# Nanobody mutations against a bacterial DUF4160 protein

A tyrosine stands out on a helix of the target, a bacterial DUF4160 domain-containing protein. Lysines, glutamates and an isoleucine share the helix, while a nearby strand and the C-terminal tail complete the site. Every structure and binding effect described here comes from computation, not measurement.

Target sequence: MPKLYEYFGLIVLFYSNEHEPIHVHGKYQGAESKAEIIIDNGEIADIHYFSLRGKRPMDSKKLKDFKIIVEYFAEEIVQSWIDYFVLHKPVATTKNTQKIRQV

Starting nanobody (VHH) sequence: EVQLVESGGGLVQPGGSLRLSCAASGFNFSSYAMSWVRQAPGKGLEWVATIFGFSGISDYVDSVKGRFTISRDNAKKSLYLQMNSLRAEDTAVYYCAKIGTPRGEIDSRGQGTLVTVSS

Here is the predicted structure of the unmutated complex.
């Protein structure tokens, strides 16, 4: 399960699931959430977020962090999904040490 | 071609309010984070606020928290900044900015609109 991002203790990763829609998981101190990226005509049309059955939901602060990093990197996540599951290429982990959305 | 056109600036007394608007065209507006940045006379650019397209999550520089509200209307391809309780230090040219992915740098900005807060 490749780890894509680390962001203030939040881990964003793919599970070994190849099913559509494209999805990524966020994990923080035992809490977990899922994001599904919806593609329409080759463009990102929406991002849907879910809690997971049997997993503790993220608190609102960490869920906000998860939504920020997923939306910020959404196009890169889509390409990494294709690289890993379709093209069988390795994907690298990006560690963010600064708050996203400041210039 | 990306175009960003700011409006709504003007002269206002301290404690007053203004609402800035930005009309966007030439890109898929809903897919991009948008920011307001400002430049006071003789100073560099200062980030003011950002709002994300899909989530609508927003964040602000500490000096404007509780006074300014960023919003967007994706159907109208428009970005807004409601500025309340204005102070002299808010005097600046305000720019609407499209935030590029994945690096989060200003990809494009408009010509700016001047806000002057003075007695």

Positions are numbered sequentially along each chain, not by an antibody scheme. Each step mutates the template, the best design so far, and is compared with it. The first template is the starting nanobody, which cannot be placed reliably on the target.

## Step 1: F to H at position 52

Changing F to H at position 52, in CDR2, leaves predicted binding about the same. The ring becomes smaller and more polar, but neither version docks convincingly, so there are no dependable contacts to compare. The template keeps F52.

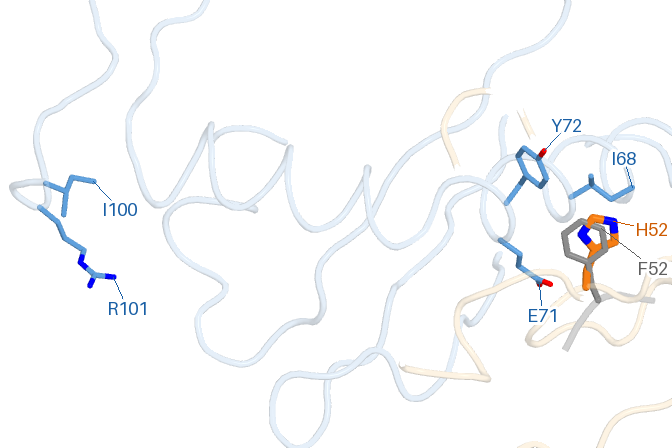
F to H at position 52, with the old side chain in gray, the new one in orange, and target I68, E71, Y72, I100 and R101 in blue. Dashes in these pictures mark polar contacts in a single prediction; the description keeps to bonds found in a majority of the models.

## Step 2: G to K at position 53 and D to Y at position 59

Together, G to K at position 53 and D to Y at position 59 are predicted to weaken binding. These mutations make CDR2 bulkier and more positive. The binding mode is uncertain before and after, so contacts cannot explain the loss. Both are dropped.

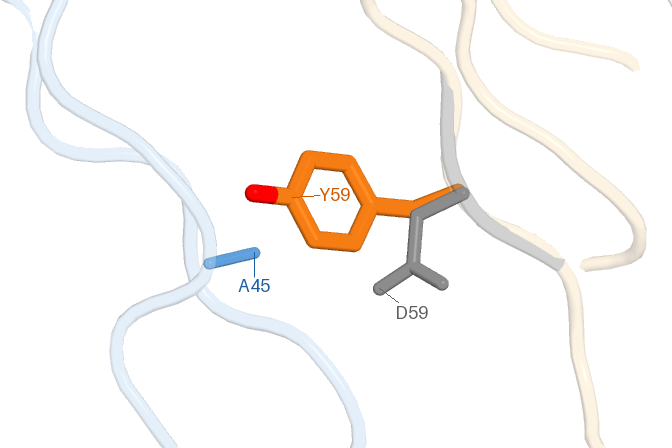
D to Y at position 59 with target A45, the old binder laid onto the new pose.

## Step 3: T to I at position 50 and R to K at position 103

Predicted binding is weaker with T to I at position 50 and R to K at position 103. The first removes a hydroxyl from CDR2, and the second keeps a positive charge in CDR3 on a smaller group. With the nanobody still lacking a settled position, the cause stays open, and the template is unchanged.

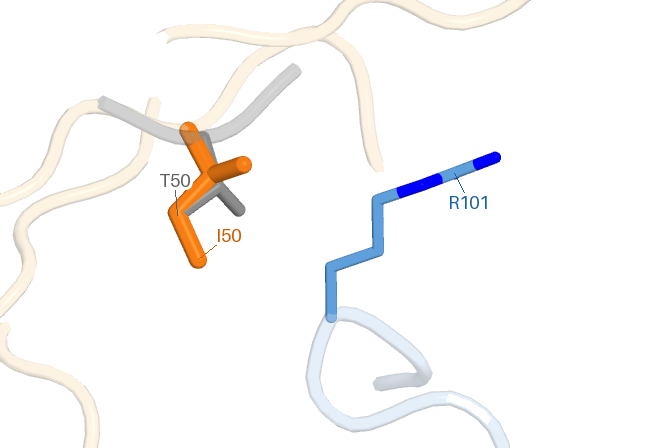
T to I at position 50, shown with target R101.

## Step 4: N to R at position 28

The mutation N to R at position 28, in CDR1, is predicted to strengthen binding. The N28 design has no trustworthy placement, whereas this one docks with R28 forming salt bridges to target D40 and E43. A long, positive side chain suits this acidic patch and plausibly helps fix the nanobody's orientation. R28 enters the template.

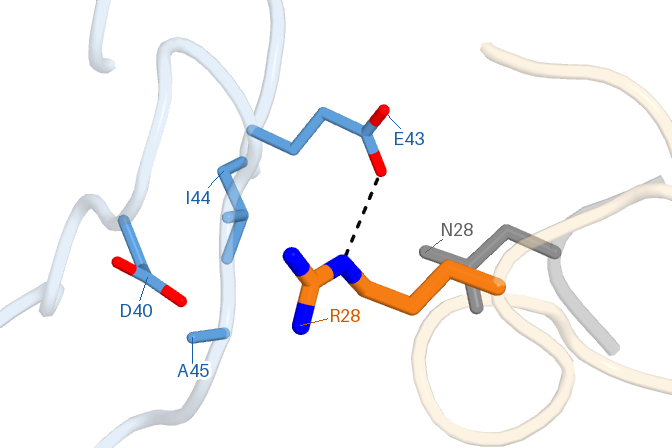
N to R at position 28, shown with target D40, E43, I44 and A45.

## Step 5: F to N at position 54 and T to Y at position 101

Combining F to N at position 54 with T to Y at position 101 is predicted to diminish binding. In the template, F54 of CDR2 lies against target I44, A45, D46, I47 and E71, and its backbone hydrogen bonds to E71. T101 of CDR3 rests on target E75 and hydrogen bonds to it.

The variant no longer docks reliably. A small amide is probably a poor substitute for a ring on that largely nonpolar strand surface, although the bulk of Y101 could also contribute. Neither mutation is kept.

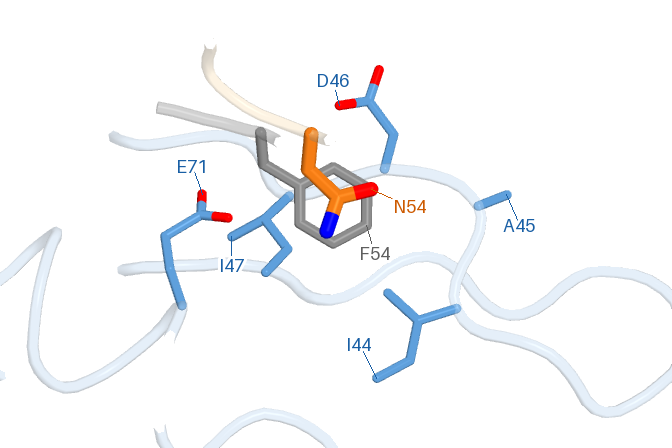
F to N at position 54, shown with target I44, A45, D46, I47 and E71.

## Step 6: R to L at position 28 and G to E at position 104

With R to L at position 28 and G to E at position 104, predicted binding is far weaker. Leucine cannot replace the salt bridges from R28 to target D40 and E43. G104 of CDR3 only grazes target Y72, Q102 and V103, and a charged side chain may be hard to accommodate there. Either mutation could explain why the complex loses its defined arrangement. The template stands.

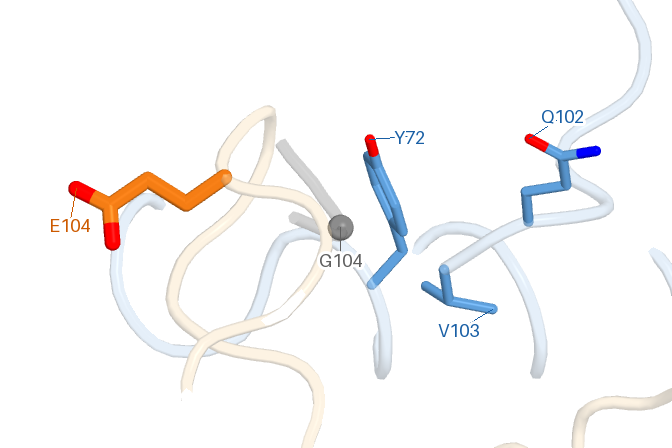
G to E at position 104 with target Y72, Q102 and V103, the variant laid onto the earlier design's pose.

## Step 7: S to R at position 55

Mutating S to R at position 55, in CDR2, is predicted to weaken binding greatly. S55 sits against target K67 and hydrogen bonds to target E71 through both backbone and side chain. With arginine, no clear binding mode emerges. The likely problem is that a short, well-placed hydroxyl gives way to a long, positive side chain right beside a lysine. S55 stays.

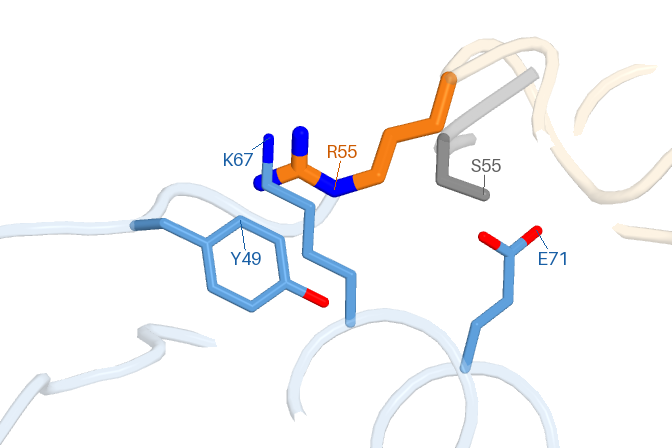
S to R at position 55 with target Y49, K67 and E71, the variant laid onto the earlier design's pose.

## Step 8: I to V at position 57

Predicted binding is weaker after I to V at position 57, in CDR2. Both side chains lean on target K64, K67 and I68, so a change of partners does not explain the result. Valine is a carbon smaller and may cover the lysine stems and isoleucine less fully. The template retains I57.

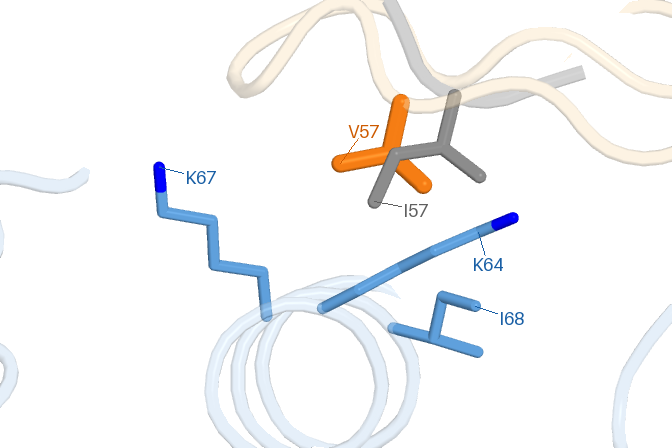
I to V at position 57, shown with target K64, K67 and I68.

## Step 9: F to Y at position 52 and I to W at position 57

The pair F to Y at position 52 and I to W at position 57 is predicted to diminish binding sharply. In the template, F52 meets target I68 and E71, and I57 covers target K64, K67 and I68. The variant's placement is uncertain. Enlarging both CDR2 side chains against the same helix may crowd it, though their effects cannot be separated. Both mutations are discarded.

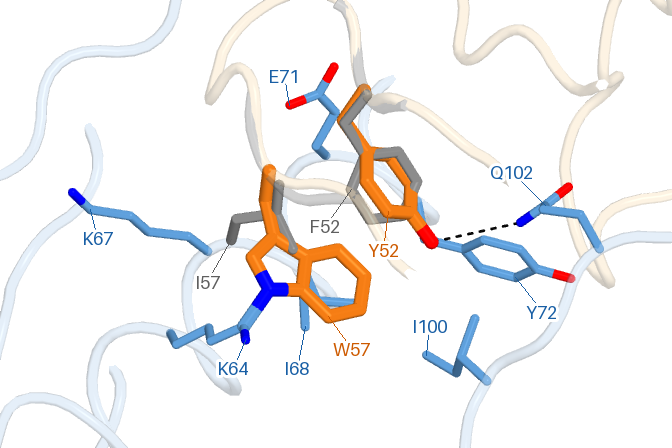
F to Y at position 52 and I to W at position 57, with target residues including K64, K67, I68, E71 and Y72.

## Step 10: R to I at position 28

On its own, R to I at position 28 makes predicted binding far weaker. Isoleucine has no charge to offer target D40 and E43, and reliable docking disappears along with the salt bridges. The designs with N, L or I here all lack a settled position, which suggests that arginine's charge and reach act as an anchor. R28 remains.

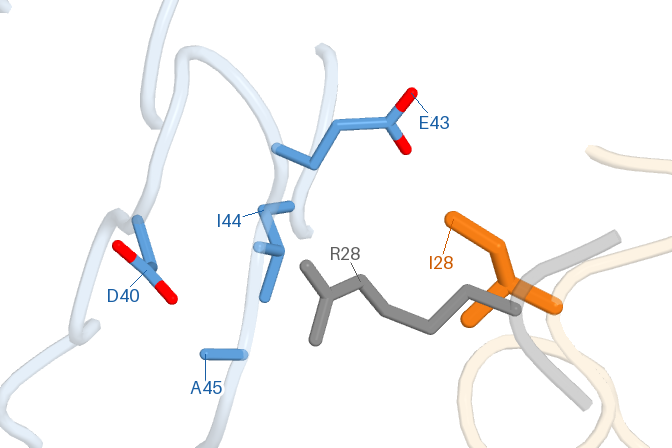
R to I at position 28, shown with target D40, E43, I44 and A45.

## Step 11: T to M at position 101

Changing T to M at position 101, in CDR3, is predicted to boost binding. Threonine touches and hydrogen bonds to target E75, whereas methionine lies against target Y72. Nearby, binder F52 and P102 also gain contact with Y72, and P102 with target F73. The flexible, nonpolar side chain seems to suit the aromatic ring and help the loops close around it. M101 joins R28 in the template.

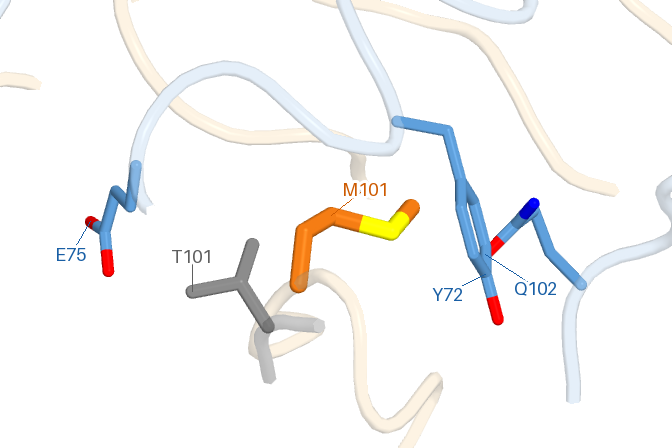
T to M at position 101, shown with target Y72, E75 and Q102.

## Step 12: F to L at position 52 and P to V at position 102

Predicted binding is far stronger with F to L at position 52 and P to V at position 102. L52 keeps the contacts of F52 with target I68, E71 and Y72 and adds K67. In CDR3, P102 has a backbone hydrogen bond to target Y72 and presses against Y72 and F73. V102 gives up that packing and bonds to Y72 backbone to backbone.

The nanobody also shifts. Its A33 now touches target Y72, its T50 hydrogen bonds to that tyrosine, and framework L45 reaches target V103. In exchange, R28 loses its salt bridge to target D40, S31 its hydrogen bond to the backbone of target I44, and I57 its contact with target I68.

The smaller leucine may let the helix sit closer, while replacing proline frees a backbone NH and loosens the loop's geometry. Neither mutation is tested alone, so the gain belongs to the pair, and both are carried forward.

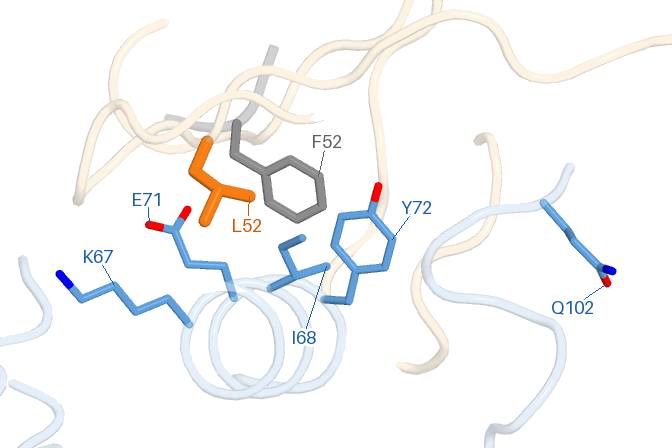
F to L at position 52, shown with target K67, I68, E71, Y72 and Q102.

## Step 13: S to L at position 35 and R to K at position 103

Introducing S to L at position 35 and R to K at position 103 is predicted to weaken binding severely. S35 of CDR1 just brushes target Y72, and R103 of CDR3 makes only light contact with target Y72, F73 and K99. Such slight contacts hardly explain why the variant fails to dock convincingly. Leucine may take up room that the tyrosine needs, but the lysine could matter too. The template is unchanged.

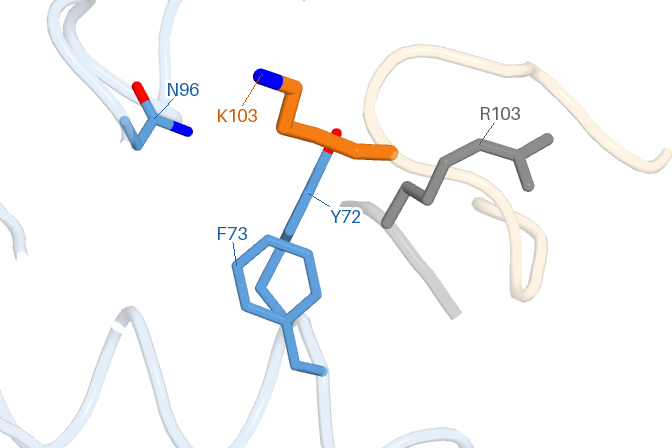
R to K at position 103, shown with target Y72, F73 and N96.

## Step 14: F to I at position 54

The CDR2 mutation F to I at position 54 is predicted to diminish binding. I54 keeps contact with target D46, I47 and E71, including the backbone hydrogen bond to E71, but no longer reaches I44 or A45.

Elsewhere, binder R28 regains target D40 and touches A45, and binder S31 again bonds to the backbone of target I44. However, binder A33 loses its packing and T50 its hydrogen bond with target Y72, and framework L45 leaves target V103. A broad ring appears to span the strand better than a branched chain does, so F54 stays.

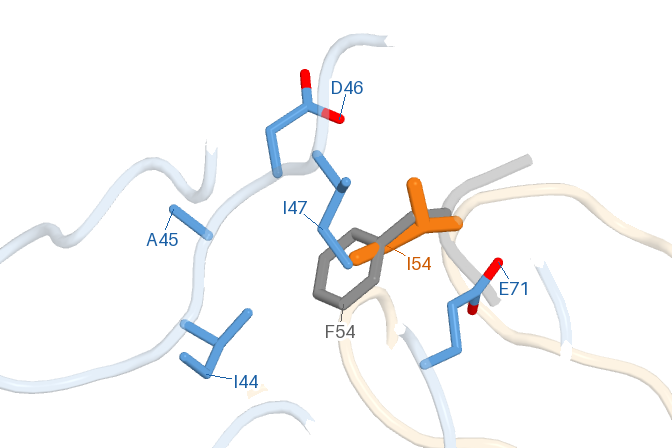
F to I at position 54, shown with target I44, A45, D46, I47 and E71.

## Step 15: S to T at position 35

After S to T at position 35, predicted binding is far weaker. S35 lies at the edge of target Y72, while T35 makes no consistent contact and the nanobody moves. Binder S31 and I57 recover their links to target I44 and I68. Lost are the packing of A33 and the hydrogen bond of T50 with target Y72, and the contact of L45 with target V103.

An extra methyl group seems enough to disturb the fit around the tyrosine, a reading consistent with the leucine variant in step 13. The template keeps S35.

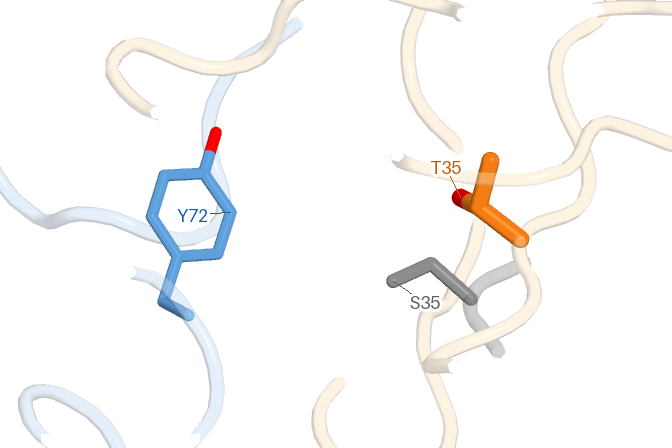
S to T at position 35, shown with target Y72.

## Step 16: Y to I at position 32 and I to V at position 57

Together, Y to I at position 32 and I to V at position 57 are predicted to diminish binding greatly. Y32 of CDR1 only skims target E75, and I57 rests on target K64 and K67. The variant has no dependable binding mode. Valine alone gives a smaller loss in step 8, so Y32 may help shape the loops, but that comparison involves an earlier template. Neither mutation is adopted.

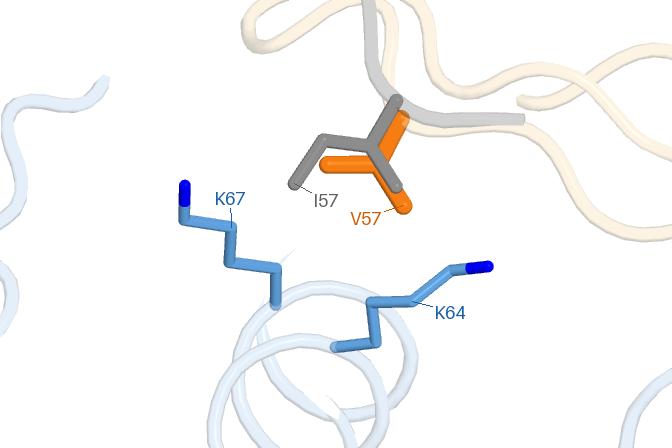
I to V at position 57, shown with target K64 and K67.

## The resulting design

The best design is the template from step 12, carrying N to R at position 28, F to L at position 52, T to M at position 101 and P to V at position 102. Its predicted binding is far stronger than that of the starting nanobody, and its interface is modelled with confidence.

Final sequence: EVQLVESGGGLVQPGGSLRLSCAASGFRFSSYAMSWVRQAPGKGLEWVATILGFSGISDYVDSVKGRFTISRDNAKKSLYLQMNSLRAEDTAVYYCAKIGMVRGEIDSRGQGTLVTVSS

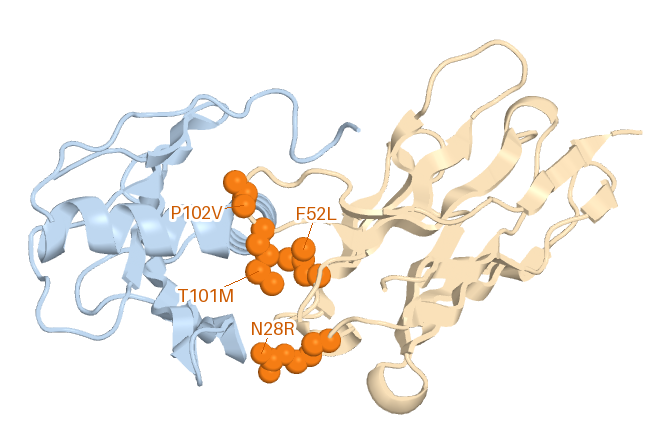
The whole final complex, with the target in pale blue, the binder in pale orange, and the side chains that differ from the start as orange spheres.

## What this target wants from a binder

The predictions favor a close, mostly nonpolar fit around target Y72. Binder A33, T50, L52 and I99 surround it, T50 adds a hydrogen bond, and V102 and G104 pair with its backbone. Leucine at 52 and valine at 102 are favored as a pair. Methionine is preferred to threonine at 101, where it finally lies against target A74 and E75 and bonds to their backbone.

Along the helix, target E71 takes hydrogen bonds from the backbone of binder G53, F54 and S55. The models prefer an aromatic ring at 54 to cover the adjoining strand, a small polar serine at 55, and isoleucine at 57 against the target's lysine stems. Charge complements this core, with binder R28 pairing with target E43 and binder D59 with target K64 and R101. Framework L45 and W47 meet the target's tail, although these two and D59 are never tested individually.

The predictions argue against an uncharged residue at 28, anything bulkier than serine at 35, arginine at 55, and smaller side chains at 54 or 57. Enlarging 52 and 57 together is also disfavored. Position 35 shows that even a residue with almost no target contact may have little room to grow.